Student: The target is muscle fatty acid-binding protein: MSIVGKYEMISSDNFGEYLKAVGVGMIQRNLAEKAKPTVEISESGGKYTLKTLTALKNTEIVFTLGQEFDEETADGRKSKSTMTKEGDKLVHVQKIGDEAATTTREFFPTEMKAVFSAKGVVATRVYKRL

The starting design is a 65-residue minibinder: SENKSAAFLLNPYDRRMRAILIREIAAMTRKVLGEVPPEIMRKLESMGVDELRRLKSQIERLPFG

In silico complex, binder last:
Amino acid sequence: MSIVGKYEMISSDNFGEYLKAVGVGMIQRNLAEKAKPTVEISESGGKYTLKTLTALKNTEIVFTLGQEFDEETADGRKSKSTMTKEGDKLVHVQKIGDEAATTTREFFPTEMKAVFSAKGVVATRVYKRL
Amino acid sequence: SENKSAAFLLNPYDRRMRAILIREIAAMTRKVLGEVPPEIMRKLESMGVDELRRLKSQIERLPFG
């Protein structure tokens, strides 16, 4: 199925601990945990755009599947990142030296389940498909 | 931590910049949380100008998931 669409967060588990593991400070973690993001995915010309929308700020990532790109991590470091599609899963890997953070987004007809992992810490966010 | 009296405050420019940054970050916090929890306000009030600038920058770049 197409991953293109709009997704509204309906649940979040352990996201603050994941952010702590990747180096995000206390105030920023409180904001990120309580923010209620909408994710919008679009595709044009072989490129995908993943937007994250909140009341505070909108951000976006533009990528081609399988093609490495430069990205800034949650704690402000530079990573070499890839997005790959494995069936109905979009796998996002951010690498900084020997460290890695992975976000796996699995798409279903009515929802998207995002799993964040780094340094043995796992967080889950579930989004309703609009 | 050091004495919080007015005699311990920074120069006039830094005091003004701190107040502006604290107000801005508190507004960002209230927009997301609906309030500014007392522990967050106390943390902000304990920070210097450079720390507050870094925090604001980090909040502005924070991925929200």

How does it sit on the target?

Tutor: Every structure and binding outcome here is a computed prediction, not a measurement. Binder helices 2, 3 and 4 gather around a target helix. The binder's Ile40, Lys43, Leu44 and Leu55 surround target Ile27, while its Thr29, Val32, Leu33 and Ile59 meet target Leu31. Binder Arg61 forms a salt bridge with target Glu72. In the binder's tail, Phe64 lies against target Leu31, Ala32, Ala35, Thr54 and Leu56, and the backbone hydrogen-bonds to target Arg125 and Tyr127. From here on, residues are the binder's unless marked as the target's, and the parent is the best design so far.

Student: Estimate whether I59L/P63L/F64E improves, impairs or maintains binding.

Tutor: It likely impairs binding severely, so the parent stays. The mutant cannot be placed reliably, leaving no new contacts to read. In the parent, Ile59 touches target Leu31, Pro63 touches target Ala74, and Phe64 has largely nonpolar surroundings. Burying a charged glutamate there is plausibly costly, though the other swaps may contribute.

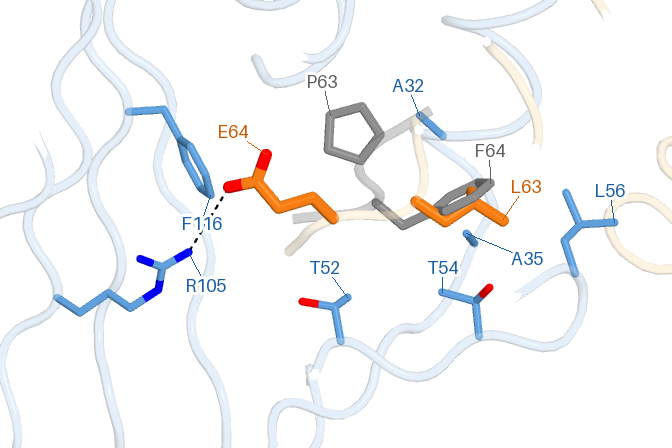
F64E and P63L with target Ala32, Ala35, Thr54 and Leu56, showing old side chains in gray, new ones in orange and target residues in blue. Throughout, dashed lines are the polar contacts of just the one model drawn; the text goes by what most predictions agree on, which may be fewer bonds.

Student: Could K43Q/I59L/R61E weaken the interaction?

Tutor: Yes, it likely weakens it, and the swaps are dropped. Gln43 still meets target Ile27, and Leu59 keeps target Leu31 while adding Gln28. Glu61, however, puts a negative charge beside target Glu72, where arginine offers a salt bridge. Repulsion is a reasonable suspect.

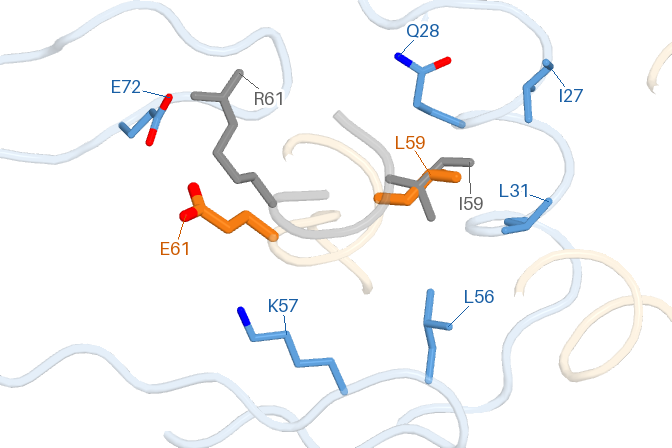
I59L and R61E with target Gln28, Leu31 and Glu72.

Student: Where does L62M/G65Q stand relative to the parent?

Tutor: Ahead in predicted binding, so it becomes the parent. Met62 keeps target Gln28 but lets go of target Val24. Gln65 supplies a side chain that glycine lacks, resting it against target Phe116, and its backbone bonds to target Arg125 as well as Tyr127. A better-seated tail may explain the gain, though neither swap is tested alone.

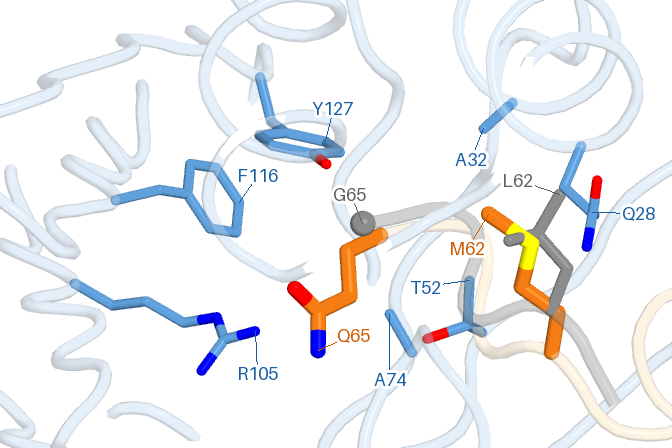
G65Q and L62M with target Gln28, Phe116 and Tyr127.

Student: Does R54E/P63K hold onto the target as well as before?

Tutor: Just as well, by prediction, so the parent is unchanged. Position 54 has no lasting contact with either charge. Lys63 leans on target Thr59, which proline only grazes, and Lys31 and Met62 pick up contacts too, without evident benefit.

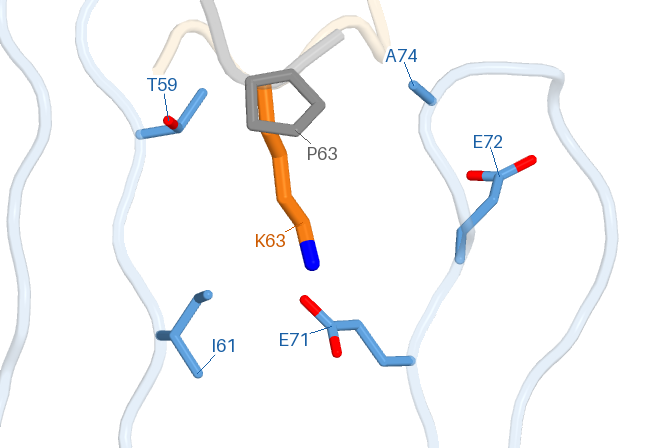
P63K with target Thr59, Glu72 and Ala74.

Student: For L44M/M62L, which way does binding move, if at all?

Tutor: Downward in the prediction, so neither swap stays. Met44 only brushes target Ile27, which Leu44 sits firmly against. Leu62 retains target Gln28 and adds Ala32. Looser cover over target Ile27 could be responsible, but so could undoing the earlier swap at 62.

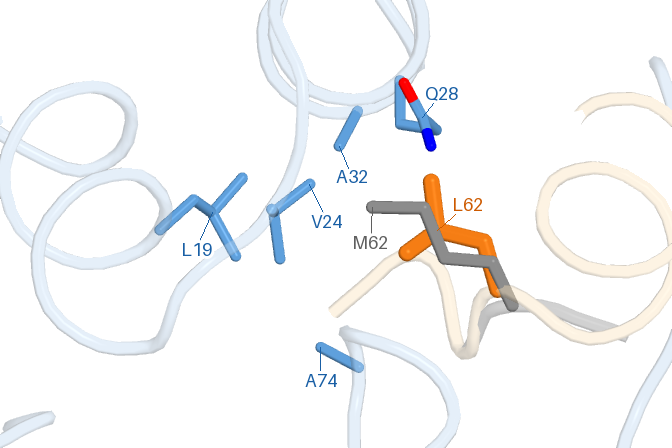
M62L with target Val24, Gln28 and Ala32.

Student: Does T29V/E39K improve, impair or maintain binding?

Tutor: It likely improves binding, and both swaps carry forward. Val29 meets target Leu31 as threonine does, but with a methyl in place of a hydroxyl, which should suit a greasy neighbor. Lys39 skims target Met26, like the glutamate before it, and now also target Asn30. Farther off, Gln65 gains a hydrogen bond to target Arg105. The credit cannot be divided.

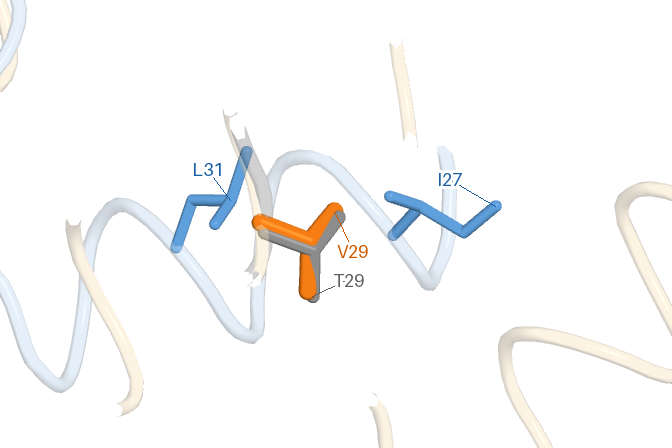
T29V with target Ile27 and Leu31.

Student: Could L55M/R61S weaken the interaction?

Tutor: Yes, it likely does, so the parent stands. Met55 preserves leucine's contacts with target Ile27 and Gln28. The short, neutral Ser61 hardly reaches target Glu72, and the salt bridge disappears. Both mutants that replace Arg61 fall behind, suggesting that the charge pair matters.

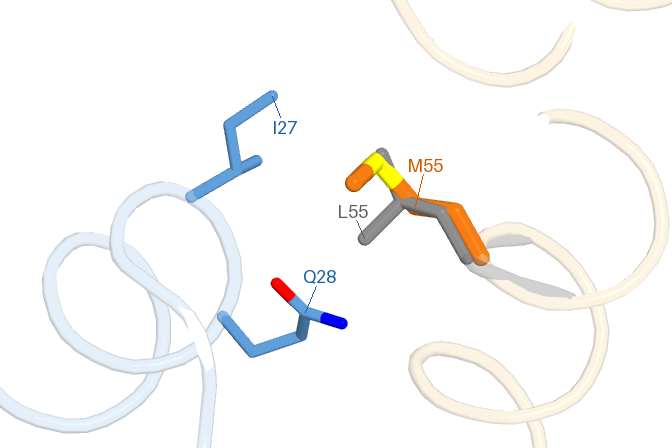
L55M with target Ile27 and Gln28.

Student: Where does M28F/K31L/E60Y stand against the parent?

Tutor: Far behind in predicted binding, and it is set aside. Position 28 shifts from target Leu56 to target Leu31, which Val29 no longer touches, perhaps because the ring crowds it out. Leu31 of the binder loses lysine's hydrogen bond to the backbone of target Ala55, and Gln65 loses target Arg105. A new bond from Tyr60's backbone to target Lys57 apparently cannot compensate.

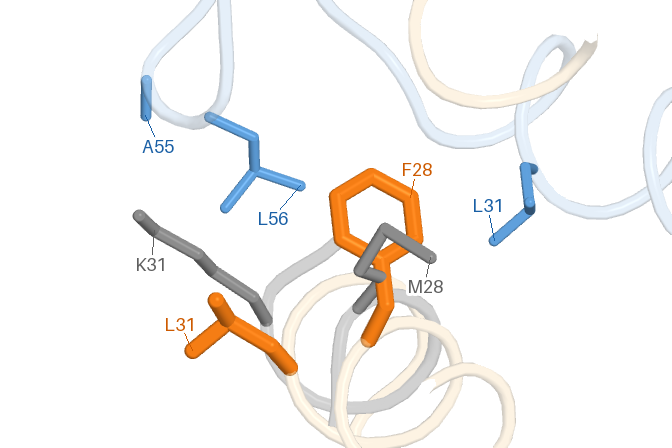
M28F and K31L with target Leu31, Ala55 and Leu56.

Student: Does L55E/I59S hold on as well as the parent?

Tutor: No, it is expected to hold far less well and is discarded. Glu55 still touches target Ile27 and bonds to the backbone of target Gln28, but position 59 leaves target Leu31 for Gln28. Gln58 changes hydrogen-bond partners, while Met62 and Phe64 lose some packing. New polar bonds seem a poor exchange for hydrophobic cover on this helix.

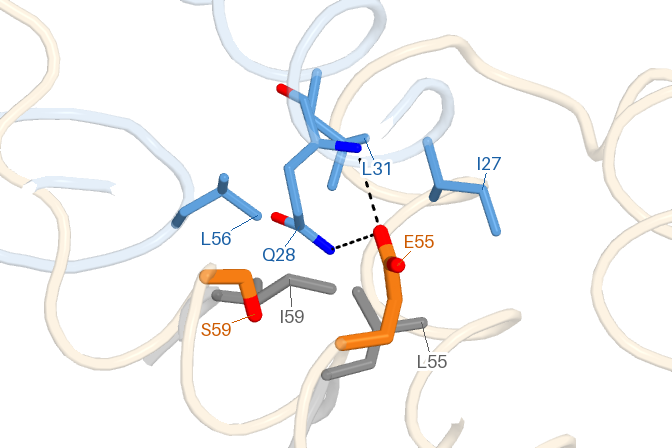
L55E and I59S with target Ile27, Gln28 and Leu31.

Student: For E45Q/M62F/P63K, what is the direction of any change?

Tutor: No clear change is predicted, so the parent remains. Position 45 stays off the interface. Phe62 reaches beyond target Gln28 to Val24, Ala32 and Ala74, and Lys63 settles on target Thr59. Losses may offset this: Lys43 leaves target Ile27, and Leu55 leaves target Gln28.

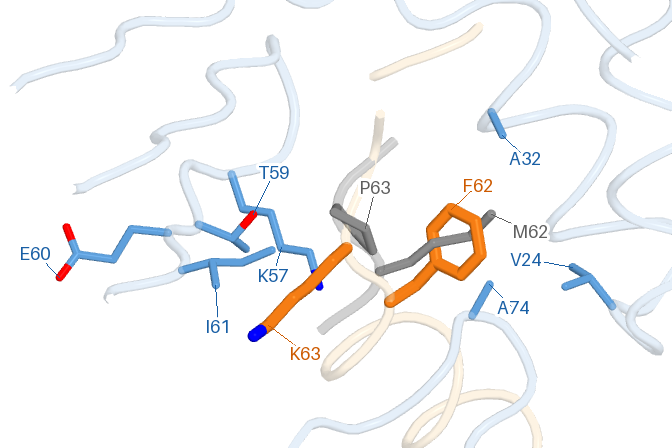
M62F and P63K with target Val24, Ala32, Thr59 and Ala74.

Student: Estimate the effect of I40P/F64I on binding.

Tutor: It likely impairs binding greatly, and neither swap is kept. Of the phenylalanine's partners, Ile64 retains only target Thr54, so it seems too small for the site. Pro40 loses target Ile27 and Asn30, and proline can also distort a helix. Either swap could do the damage.

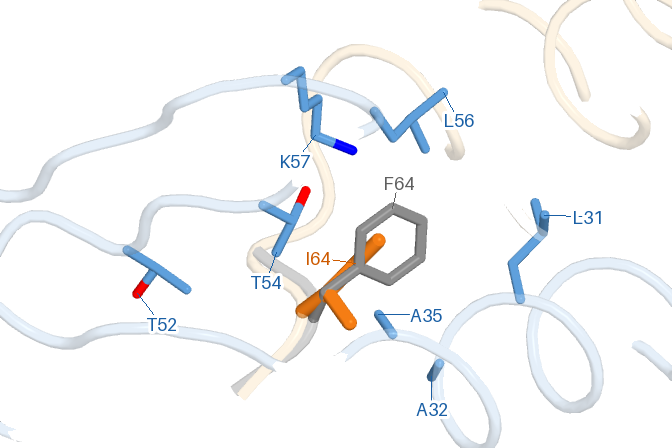
F64I with target Leu31, Ala35, Thr54 and Leu56.

Student: Could L33I/I40Y/Q65M weaken the interaction?

Tutor: Yes, a large weakening is predicted, so the parent stays. Ile33 loses leucine's contact with target Asn30. Tyr40 hydrogen-bonds to that residue but gives up target Ile27. Met65 still touches target Phe116, yet the bonds to target Arg105, Arg125 and Tyr127 vanish. The cost may come from both helix and tail.

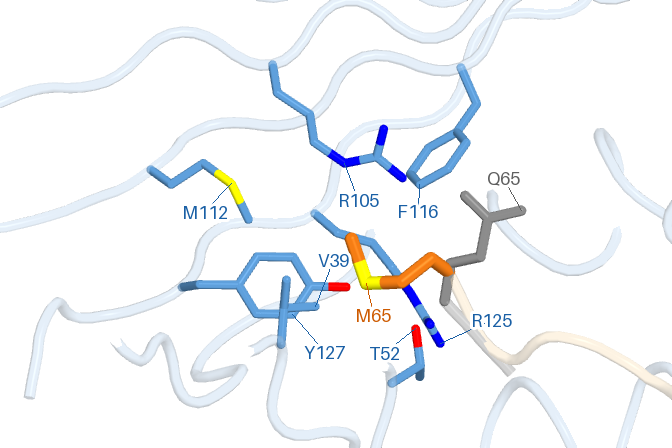
Q65M with target Arg105, Phe116, Arg125 and Tyr127.

Student: Where does V32I/L33F/P63K stand relative to the parent?

Tutor: Ahead, by prediction, making it the new parent. The larger Ile32 adds target Ala35 to valine's contacts, Phe33 keeps target Asn30, Leu31 and Lys34, and Lys63 rests on target Thr59. Lys39 gains a hydrogen bond to target Asn30, although those to target Ala55 and Arg105 go. Since earlier mutants carrying P63K come out level, fuller packing from helix 2 is a plausible explanation.

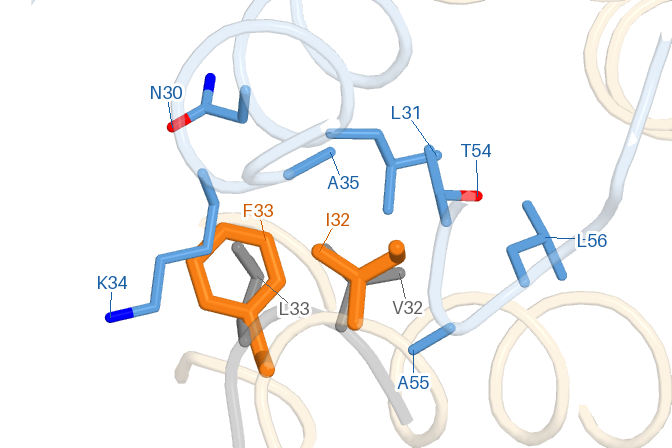
V32I and L33F with target Asn30, Leu31, Lys34 and Ala35.

Student: Does Q58A/M62Q hold on as well as this parent?

Tutor: It is expected to hold about equally, and is not adopted. Ala58 loses glutamine's side-chain bond to target Gln28 but bonds to it through the backbone. Gln62 trades methionine's packing on target Leu31 and Ala32 for hydrogen bonds to target Gln28, possibly an even exchange.

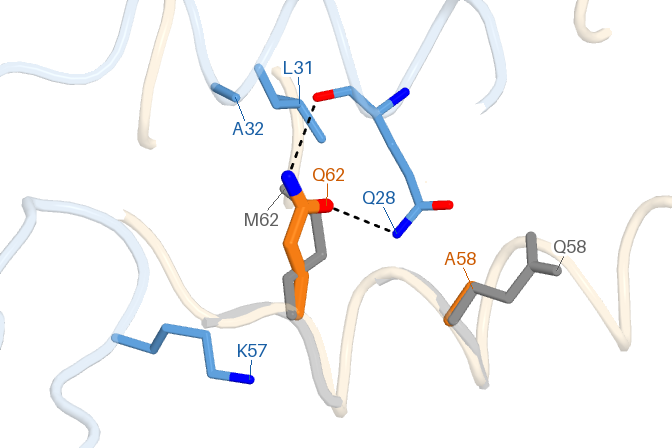
M62Q and Q58A with target Gln28, Leu31 and Ala32.

Student: For F8G/F33I, which way does binding move, if at all?

Tutor: Neither way in the prediction, so the parent continues. Position 8 makes no stable target contact before or after. Ile33 meets target Asn30, Leu31 and Lys34 just as phenylalanine does, suggesting that the ring is dispensable here.

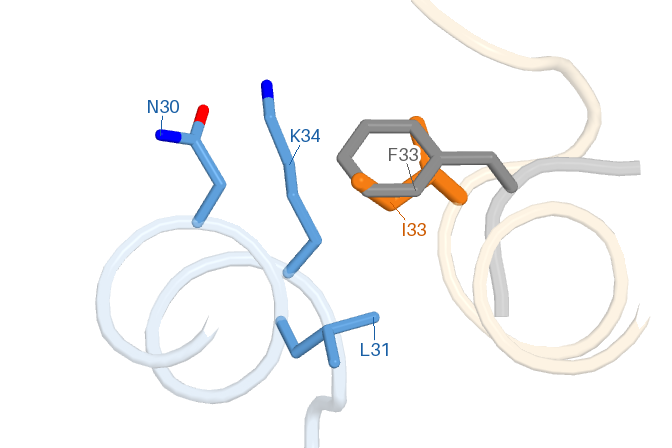
F33I with target Asn30, Leu31 and Lys34.

Student: Does K39Q/L55Q/F64T improve, impair or maintain binding?

Tutor: It likely impairs binding sharply, and is dropped. Gln39 lacks lysine's bond to target Asn30, Gln55 leaves target Gln28 and scarcely reaches Ile27, and Thr64 touches only target Thr54. Replacing two hydrophobic side chains with polar ones probably hurts, though the shares are unknown.

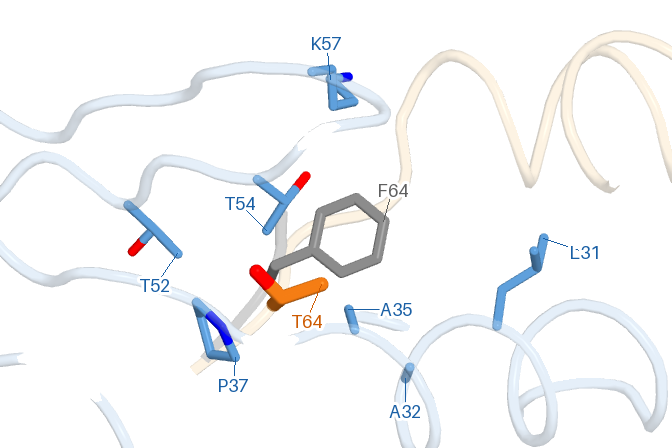
F64T with target Leu31, Ala32, Ala35 and Thr54.

Student: Could K43V/I59Q/F64L weaken the interaction?

Tutor: Yes, it likely weakens it greatly, so the parent is retained. No dependable bound arrangement emerges, so new contacts cannot explain why. In the parent, Lys43 lies along target Met26 and Ile27, while Ile59 and Phe64 both touch target Leu31. Leucine may be an inadequate substitute for the ring, but it is not tested alone.

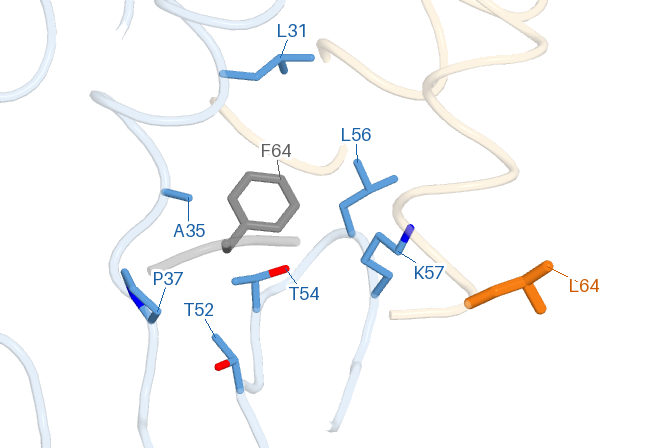
F64L laid onto the parent's pose, with target Leu31, Ala35, Thr54 and Leu56.

Student: Where does Y13A/D14S/F33M stand against the parent?

Tutor: Level in predicted binding, so nothing carries forward. Positions 13 and 14 have no persistent target contact in either design. Met33 keeps the ring's partners, target Asn30, Leu31 and Lys34, again suggesting that several hydrophobic shapes fit.

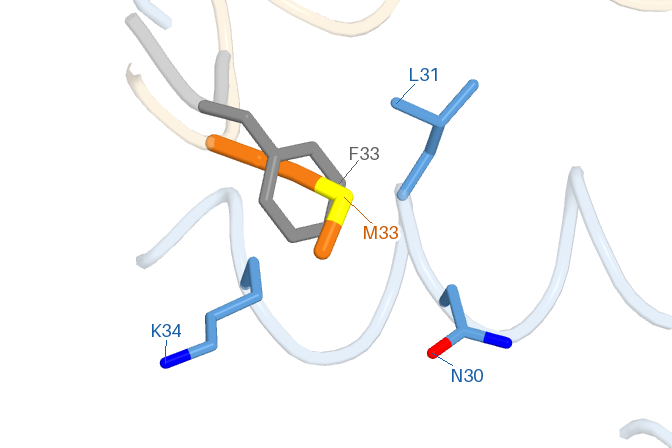
F33M with target Asn30, Leu31 and Lys34.

Student: Which design is best overall?

Tutor: The one carrying T29V/V32I/L33F/E39K/L62M/P63K/G65Q. It is predicted to bind far better than the start, with a confidently modeled interface: SENKSAAFLLNPYDRRMRAILIREIAAMVRKIFGEVPPKIMRKLESMGVDELRRLKSQIERMKFQ

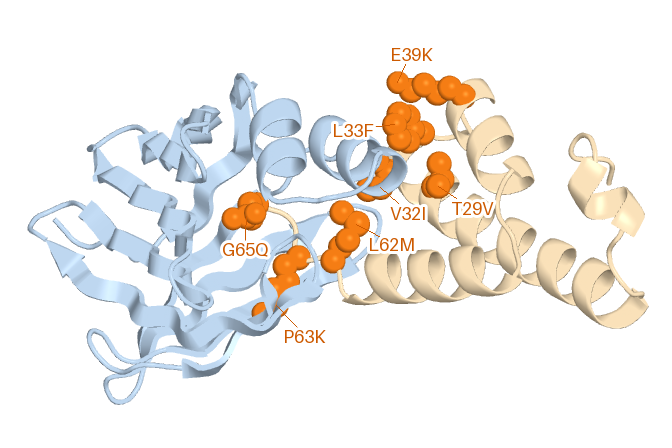
The final complex, with the target in pale blue, the binder in pale orange and side chains that differ from the start as orange spheres.

Student: What does this target want from a binder?

Tutor: The predictions favor hydrophobic cover around target Ile27 and Leu31: Val29, Ile32 and Ile59 against Leu31, and Ile40, Leu44 and Leu55 against Ile27. They favor a large aromatic side chain at 64, since every mutant lacking that phenylalanine falls far behind. They also favor Arg61 opposite target Glu72, and Gln65 against target Phe116 with its backbone bonded to target Tyr127. Because the swaps come in groups, each preference is an inference.

There appears to be more freedom at 33, which accepts phenylalanine, isoleucine or methionine, at 62, which accepts methionine, phenylalanine or glutamine, and at 63, which accepts proline or lysine. The predictions argue against shrinking Phe64, putting polar residues at 55 or 59, placing proline or tyrosine at 40, removing the positive charge at 61, or combining a bulky ring at 28 with the loss of Lys31.